# Nanobody mutations against the transcriptional regulator Nlp

The target is the DNA-binding transcriptional regulator Nlp from an unclassified Candidatus Accumulibacter.

Target sequence: MEPADIQCALKKARTSQAEIARKLGVSPTTVTYVVTGKSTSRRIATAIAAATGLTLDVLWPGRYSTPKETA

Starting nanobody, numbered sequentially along the chain: QVQLQESGGGLVQPGGSLTLSCAASGYTGIVLFDGWFRQAPGKENEGVAAINLLTDRPTYADSVKGRFTISRDNAKDTVYLRMNSLKPEDTAIYYCASVLLDDYDGRAYTYWGQGTQVTVSS

Structure prediction before any mutation:
């Protein structure tokens, strides 16, 4: 998804990048960097996924896939 | 060790009210979801209510909307289920459940209480 589409999904979920930042105890800039793909954080990305009800692969295709080692 | 402990169950007449509590301890991170589930005899476990701690939004099963309210005291790590207008169909063992942000894989709750019995009968 494009960053603007991710921001729209957060708005539809009645939250924001700033609200996510507050809940996680990180700066709003840190969340923005994850949304735009300038940095990676599975923790922040997972929070956005949970807030929006979307998967990591929908939000950021190929960036966070296969977190668990195959047995 | 994360532990969840339900309380507040009991016997109540139809139309009555109960409030369930779920006291949690031992969380090692940010709680993402808290939920209440129930299992009636001979039936599968069913979701009753959940609260998303990132959005503060509650959700409810259709069968309990307008009658049940989920809430959370973040300072005490305690989640509540206020049940009003109780019906015999609400008779079940009620379980609280939670999942941390760091444990969440898009699917299941990881921590479960032992359950508390709610019986709605004349």
């Amino acid at each position: 998804m494009e960053p603007a589409d991710i921001q729209c999904a957060l708005k539809k979920a009645r939250t924001s990048q700033a609200e996510i930042a507050r809940k996680l105890g990180v700066s709003p800039t840190t969340v923005t960097y994850v949304v735009t793909g300038k940095s990676t954080s599975r923790r922040i990305a997972t929070a956005i996924a949970a807030a929006t009800g979307l998967t990591l692969d929908v939000l950021w295709p190929g960036r966070y896939s296969t977190p668990k080692e195959t047995a | 060790q994360v532990q969840l402990q339900e309380s507040g169950g009991g016997l109540v007449q139809p139309g009555g009210s109960l409030t369930l509590s779920c006291a949690a301890s031992g969380y090692t991170g940010i709680v993402l979801f808290d939920g209440w589930f129930r299992q009636a005899p001979g039936k599968e476990n069913e979701g009753v209510a959940a609260i998303n701690l990132l959005t503060d939004r509650p959700t409810y099963a259709d069968s309990v909307k307008g009658r049940f309210t989920i809430s959370r005291d973040n300072a005490k790590d305690t989640v509540y289920l206020r049940m009003n207008s109780l019906k015999p169909e609400d008779t079940a063992i009620y379980y609280c459940a939670s999942v941390l942000l760091d444990d969440y894989d898009g699917r299941a709750y990881t921590y479960w209480g032992q359950g508390t019995q709610v019986t709605v009968s004349s």

All structures and binding effects here come from a computer model, and none is measured.

## 1. What does N52H do in CDR2?

The mutant ranks worse than the baseline, the best design so far, which here is the starting nanobody. N52 hydrogen-bonds to the backbone of target A50. With histidine, the model cannot place the binder reliably, perhaps because the larger ring cannot reproduce that bond's geometry.

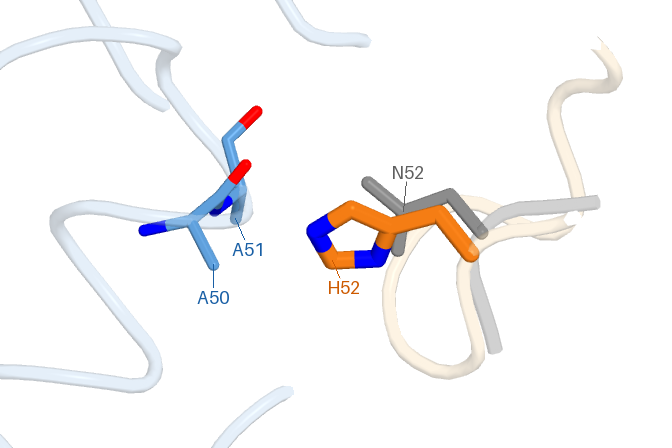
N52H near target A50 and A51, with the old side chain in gray, the new one in orange and target residues in blue. Only one of the repeated predictions is pictured each time, with dashes for its possible hydrogen bonds; the text goes by what most predictions agree on, which may be fewer bonds.

## 2. How does L101P in CDR3 fare?

Computed binding drops sharply. L101 lies against target R43, T46 and A47, whereas the proline mutant has no dependable pose. Proline has less reach and constrains the backbone, and either could spoil the fit.

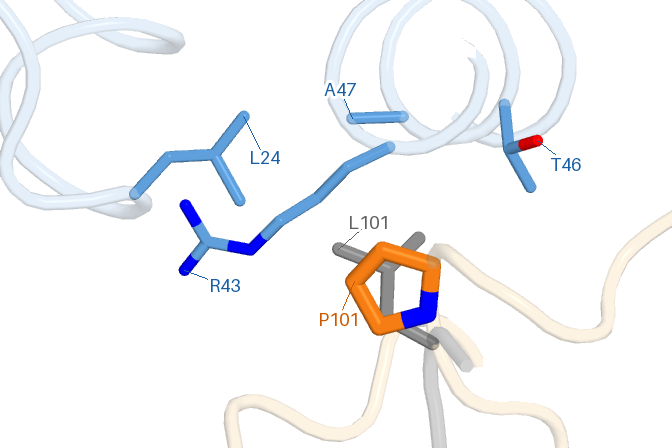
L101P with target L24, R43, T46 and A47.

## 3. What happens with L54D in CDR2?

This mutation is expected to reduce affinity greatly. L54 rests on target A47 and A51, and with aspartate the binding mode becomes uncertain. Alanine methyl groups offer nothing to compensate a charge drawn out of water, which is the likely problem.

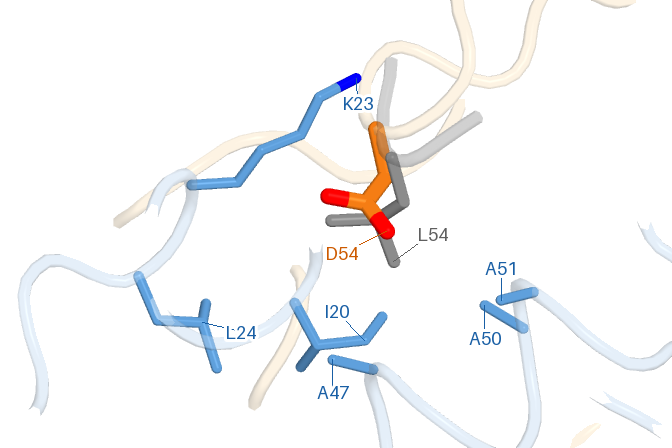
L54D among target I20, K23, L24, A47, A50 and A51.

## 4. What about L54M?

The modelled interaction gets stronger, and L54M enters the baseline. Methionine keeps leucine's contacts with target A47 and A51 and also reaches K23 and L24. Its longer, flexible, nonpolar chain seems to fill the space between these helical residues more completely.

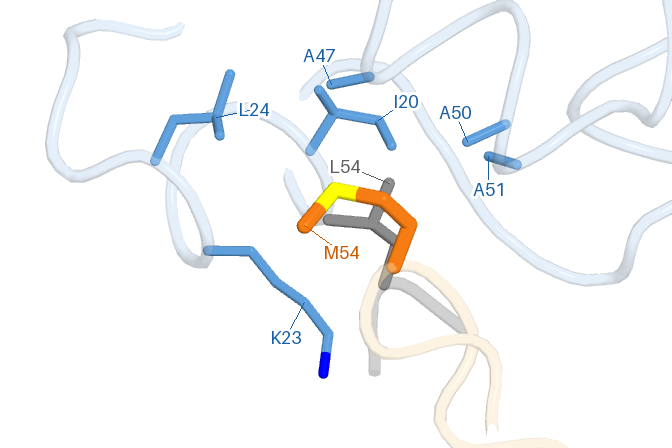
L54M among target I20, K23, L24, A47, A50 and A51.

## 5. What is the effect of N52L?

The mutant is far inferior by the score. Leucine is close to asparagine in size, but its side chain cannot hydrogen-bond to the backbone of target A50, and no reliable pose emerges. Size alone appears insufficient here.

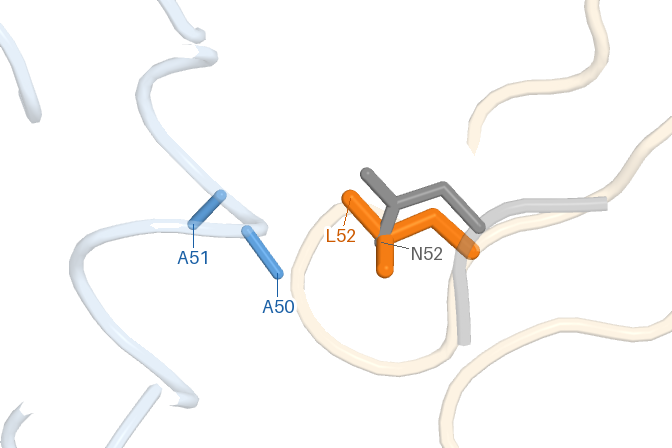
N52L beside target A50 and A51.

## 6. How does T55I in CDR2 compare?

Computed binding goes up, so T55I joins L54M in the baseline. T55 touches target A51 in the preceding model, while isoleucine covers both A51 and T15. Binder R57 also gains a hydrogen bond to the backbone of target A13. Isoleucine keeps threonine's branched shape and adds nonpolar surface, which probably suits the methyl groups here.

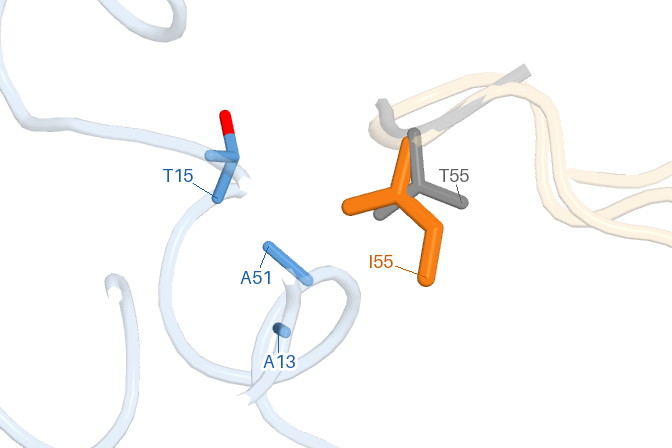
T55I with target A13, T15 and A51.

## 7. What does N52L do alongside L54M+T55I?

It again ranks far worse than the baseline. Leucine removes the group that bonds to the backbone of target A50, and the pose is again unresolved. The extra packing nearby does not appear to make up for this.

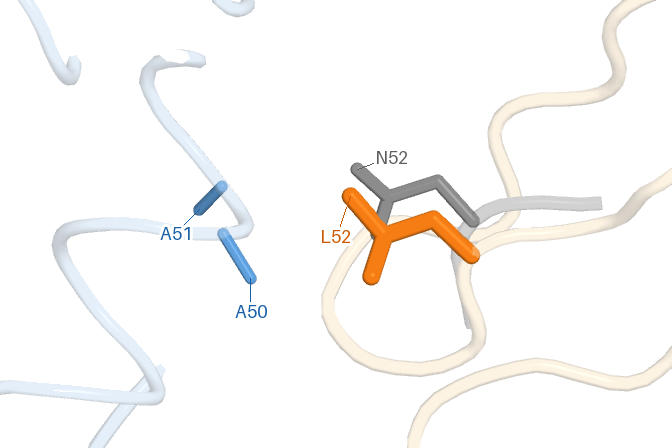
N52L in the L54M+T55I background, beside target A50 and A51.

## 8. How does N52I fare?

The modelled interaction gets much weaker. Isoleucine only grazes target A50, where asparagine makes a hydrogen bond. Binder M54 picks up contact with target L24, but that is apparently a poor exchange for the polar link.

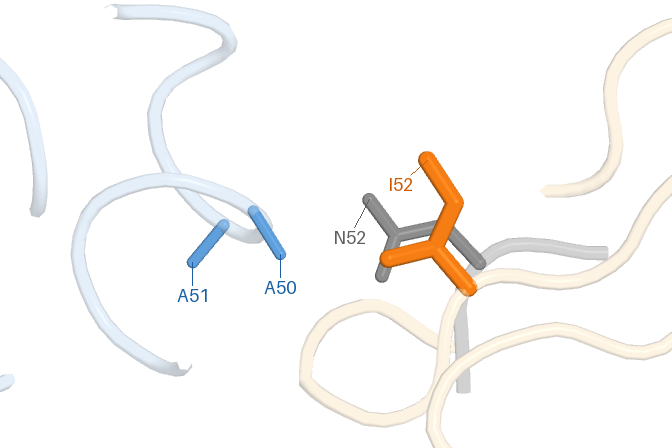
N52I beside target A50 and A51.

## 9. What happens with F33L in CDR1?

The mutation is expected to reduce affinity. The F33 ring rests against target A50, while leucine makes no lasting contact with the target. The smaller side chain may fall short, or may support the neighbouring loops less well.

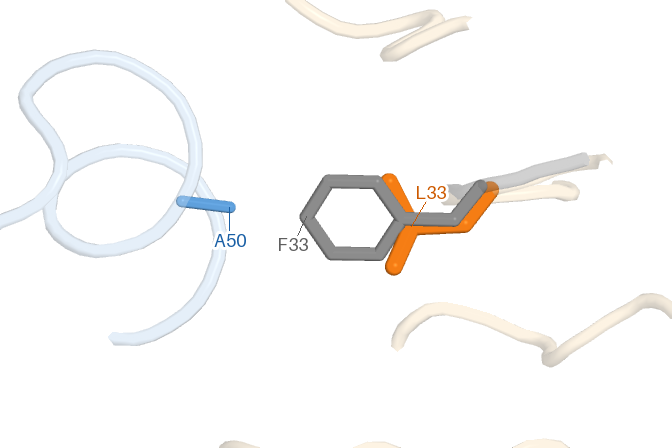
F33L near target A50.

## 10. What is the effect of R57A in CDR2?

The ranking stays about the same, and the baseline keeps R57. Arginine hydrogen-bonds to the backbone of target A13 but also sits near the positive charge of target R14. Alanine does neither, so the lost bond and the relieved repulsion may cancel, or both may matter little.

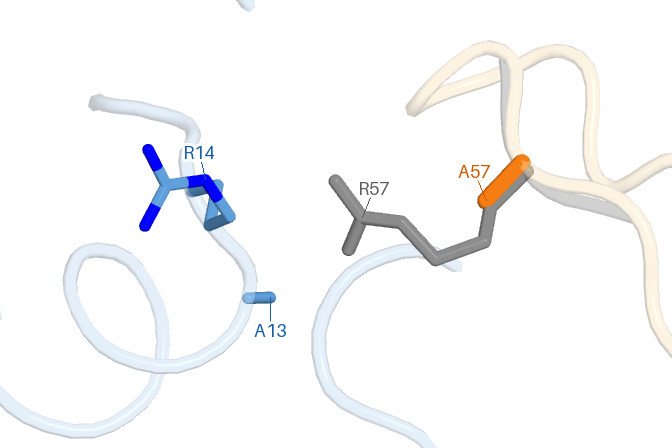
R57A near target A13 and R14.

## 11. How does L101Y compare?

Computed binding falls steeply. Leucine's fit against target R43, T46 and A47 gives way to an uncertain pose. Taken with the proline mutant, this suggests a site selective for shape, with little room for a bulky aromatic ring.

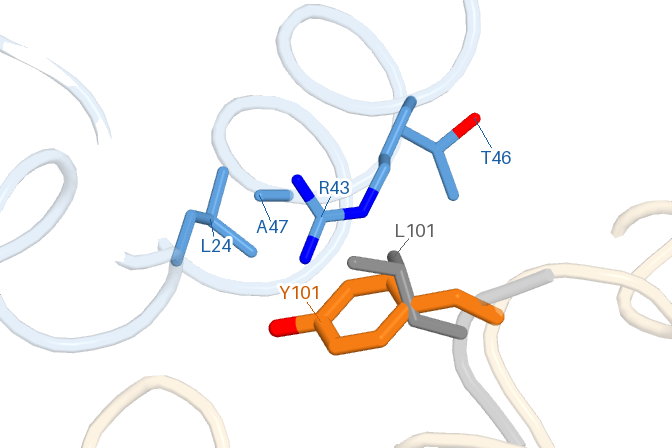
L101Y with target L24, R43, T46 and A47.

## 12. What does M54K do?

The mutant is markedly inferior by the score. In the current baseline, M54 nestles against target I20, K23, A47 and A51, but with lysine the model finds no convincing arrangement. Lysine has similar reach, yet would bring a positive charge into a largely nonpolar pocket beside target K23. Like aspartate, it suggests that charge is unwelcome here.

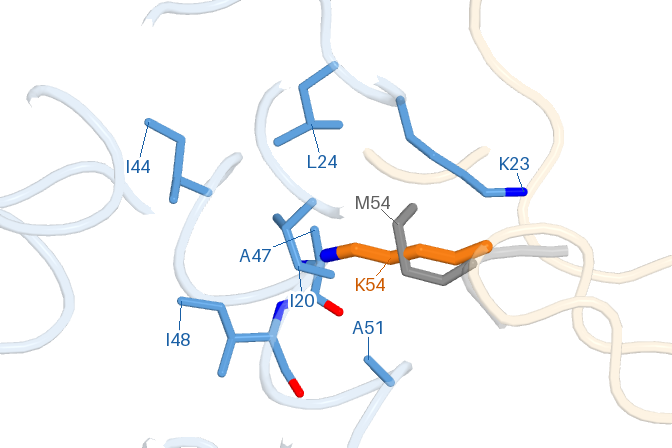
M54K, with the mutant laid onto the earlier design's pose, among target I20, K23, L24, I44, A47, I48 and A51.

## 13. What about M54V?

The modelled interaction weakens greatly. Valine retains contact with target A51 but loses I20, K23 and A47. Being nonpolar is apparently not enough, as the pocket also seems to need a side chain that reaches well into it.

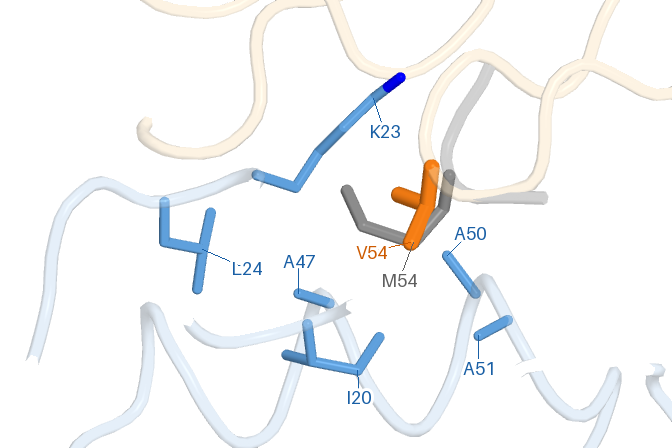
M54V among target I20, K23, L24, A47, A50 and A51.

## 14. What happens with I30F in CDR1?

The mutant ranks better, and the baseline becomes I30F+L54M+T55I. Isoleucine touches target L24, whereas phenylalanine lies against target K23. A flat ring along lysine's hydrocarbon stem is a plausible source of the gain. Binder F33 loses its contact with target A50, however, so the contacts alone do not fully explain the result.

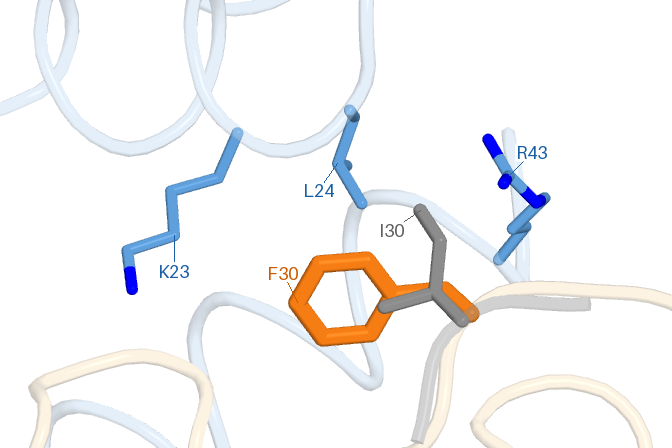
I30F with target K23, L24 and R43.

## 15. How does L53N in CDR2 fare?

Computed binding is essentially unchanged, and L53 stays. Both leucine and asparagine hydrogen-bond to target K23 through their own backbone. That bond does not use the side chain, which probably explains the tolerance.

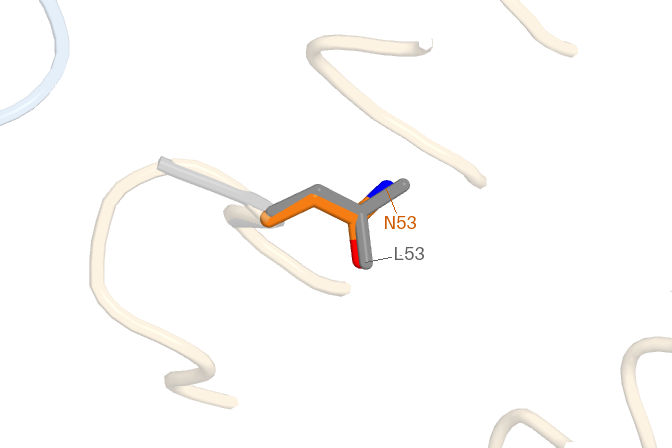
L53N, with no target residue close enough to be drawn.

## 16. What is the effect of N52E?

It is expected to reduce affinity. Glutamate still touches target A50 but loses asparagine's hydrogen bond to its backbone, and a new bond from binder R57 to the backbone of target A51 does not make up the difference. A charged glutamate cannot donate a hydrogen bond as asparagine's amide can, which may be why.

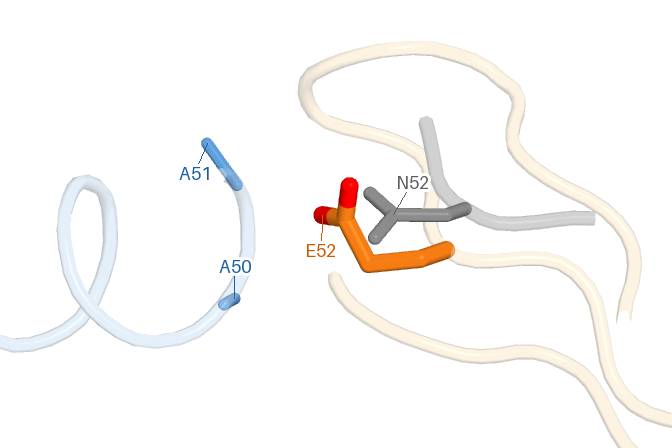
N52E beside target A50 and A51.

## 17. How does Y104D in CDR3 compare?

The mutant is about level by the score, so the baseline keeps Y104. Tyrosine leans on target T46, while aspartate has no persistent partner. The salt bridge to target R43 passes from binder D102 to D103, and binder L101 loses target A47. Meanwhile, the backbone of binder G106 bonds to target T46, and binder F33 regains target A50. These losses and gains seem to balance.

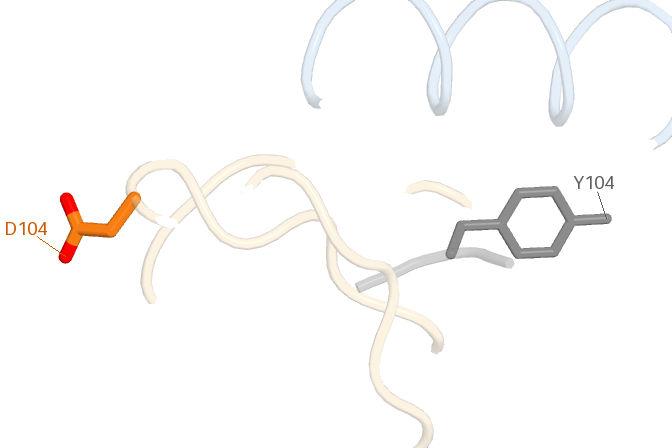
Y104D, with the old binder laid onto the new pose and no target residue close enough to be drawn.

## 18. What does V31S do in CDR1?

Computed binding goes down, and the baseline keeps V31. Neither valine nor serine stays in touch with the target, so the contacts do not explain this. Valine might help hold CDR1 in shape.

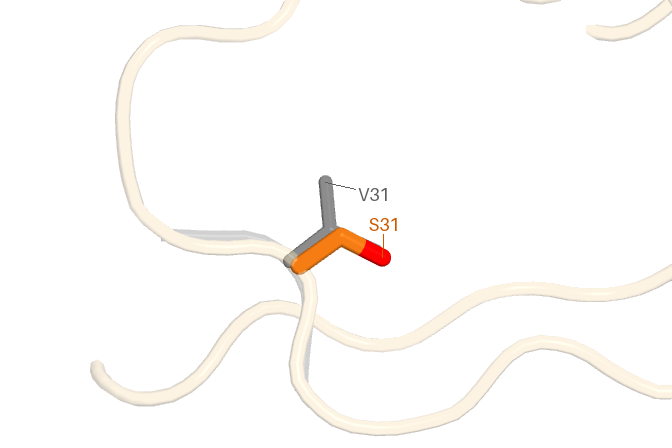
V31S, with no target residue close enough to be drawn.

## Which design ranks highest overall?

The best design carries I30F+L54M+T55I. It ranks far better than the starting nanobody, and its interface is predicted with confidence.

Final sequence: QVQLQESGGGLVQPGGSLTLSCAASGYTGFVLFDGWFRQAPGKENEGVAAINLMIDRPTYADSVKGRFTISRDNAKDTVYLRMNSLKPEDTAIYYCASVLLDDYDGRAYTYWGQGTQVTVSS

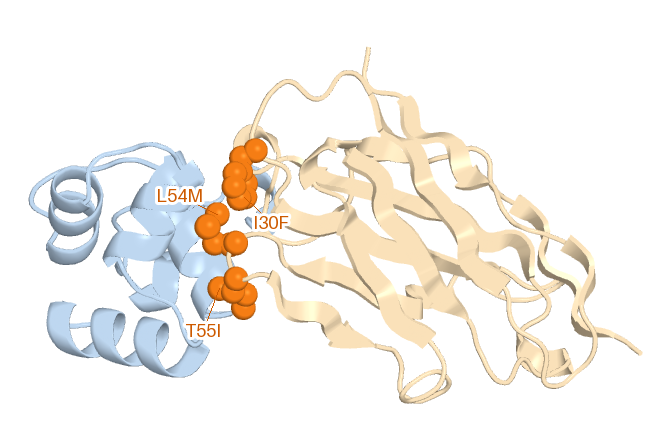
The whole final complex, with the target in pale blue, the binder in pale orange and the side chains that differ from the start as orange spheres.

## What does this target want from a binder?

The predictions favor nonpolar packing on the target's helices, held in place by a few polar links. In CDR2, binder position 54 does best with methionine, long and uncharged, against target I20, A47 and A51. Isoleucine suits position 55, over target T15 and A51. Position 52 prefers asparagine, which bonds to the backbone of target A50, over every replacement tried.

In CDR3, the model favors leucine at 101 against target R43, T46 and A47. In CDR1, it favors phenylalanine at 30 against target K23, with binder L32 resting on target A50. Binder V31 and F33 look worth keeping, although neither has a steady target contact in the final model.

Salt bridges join binder D56, D102 and R107 to target K23, R43 and E69 respectively, though no mutant tests these binder residues directly. Binder positions 53, 57 and 104 each tolerate the one substitution tried.

The largest predicted losses show what to avoid: a charge or a short side chain at 54, an aliphatic side chain at 52, and proline or a bulky tyrosine at 101.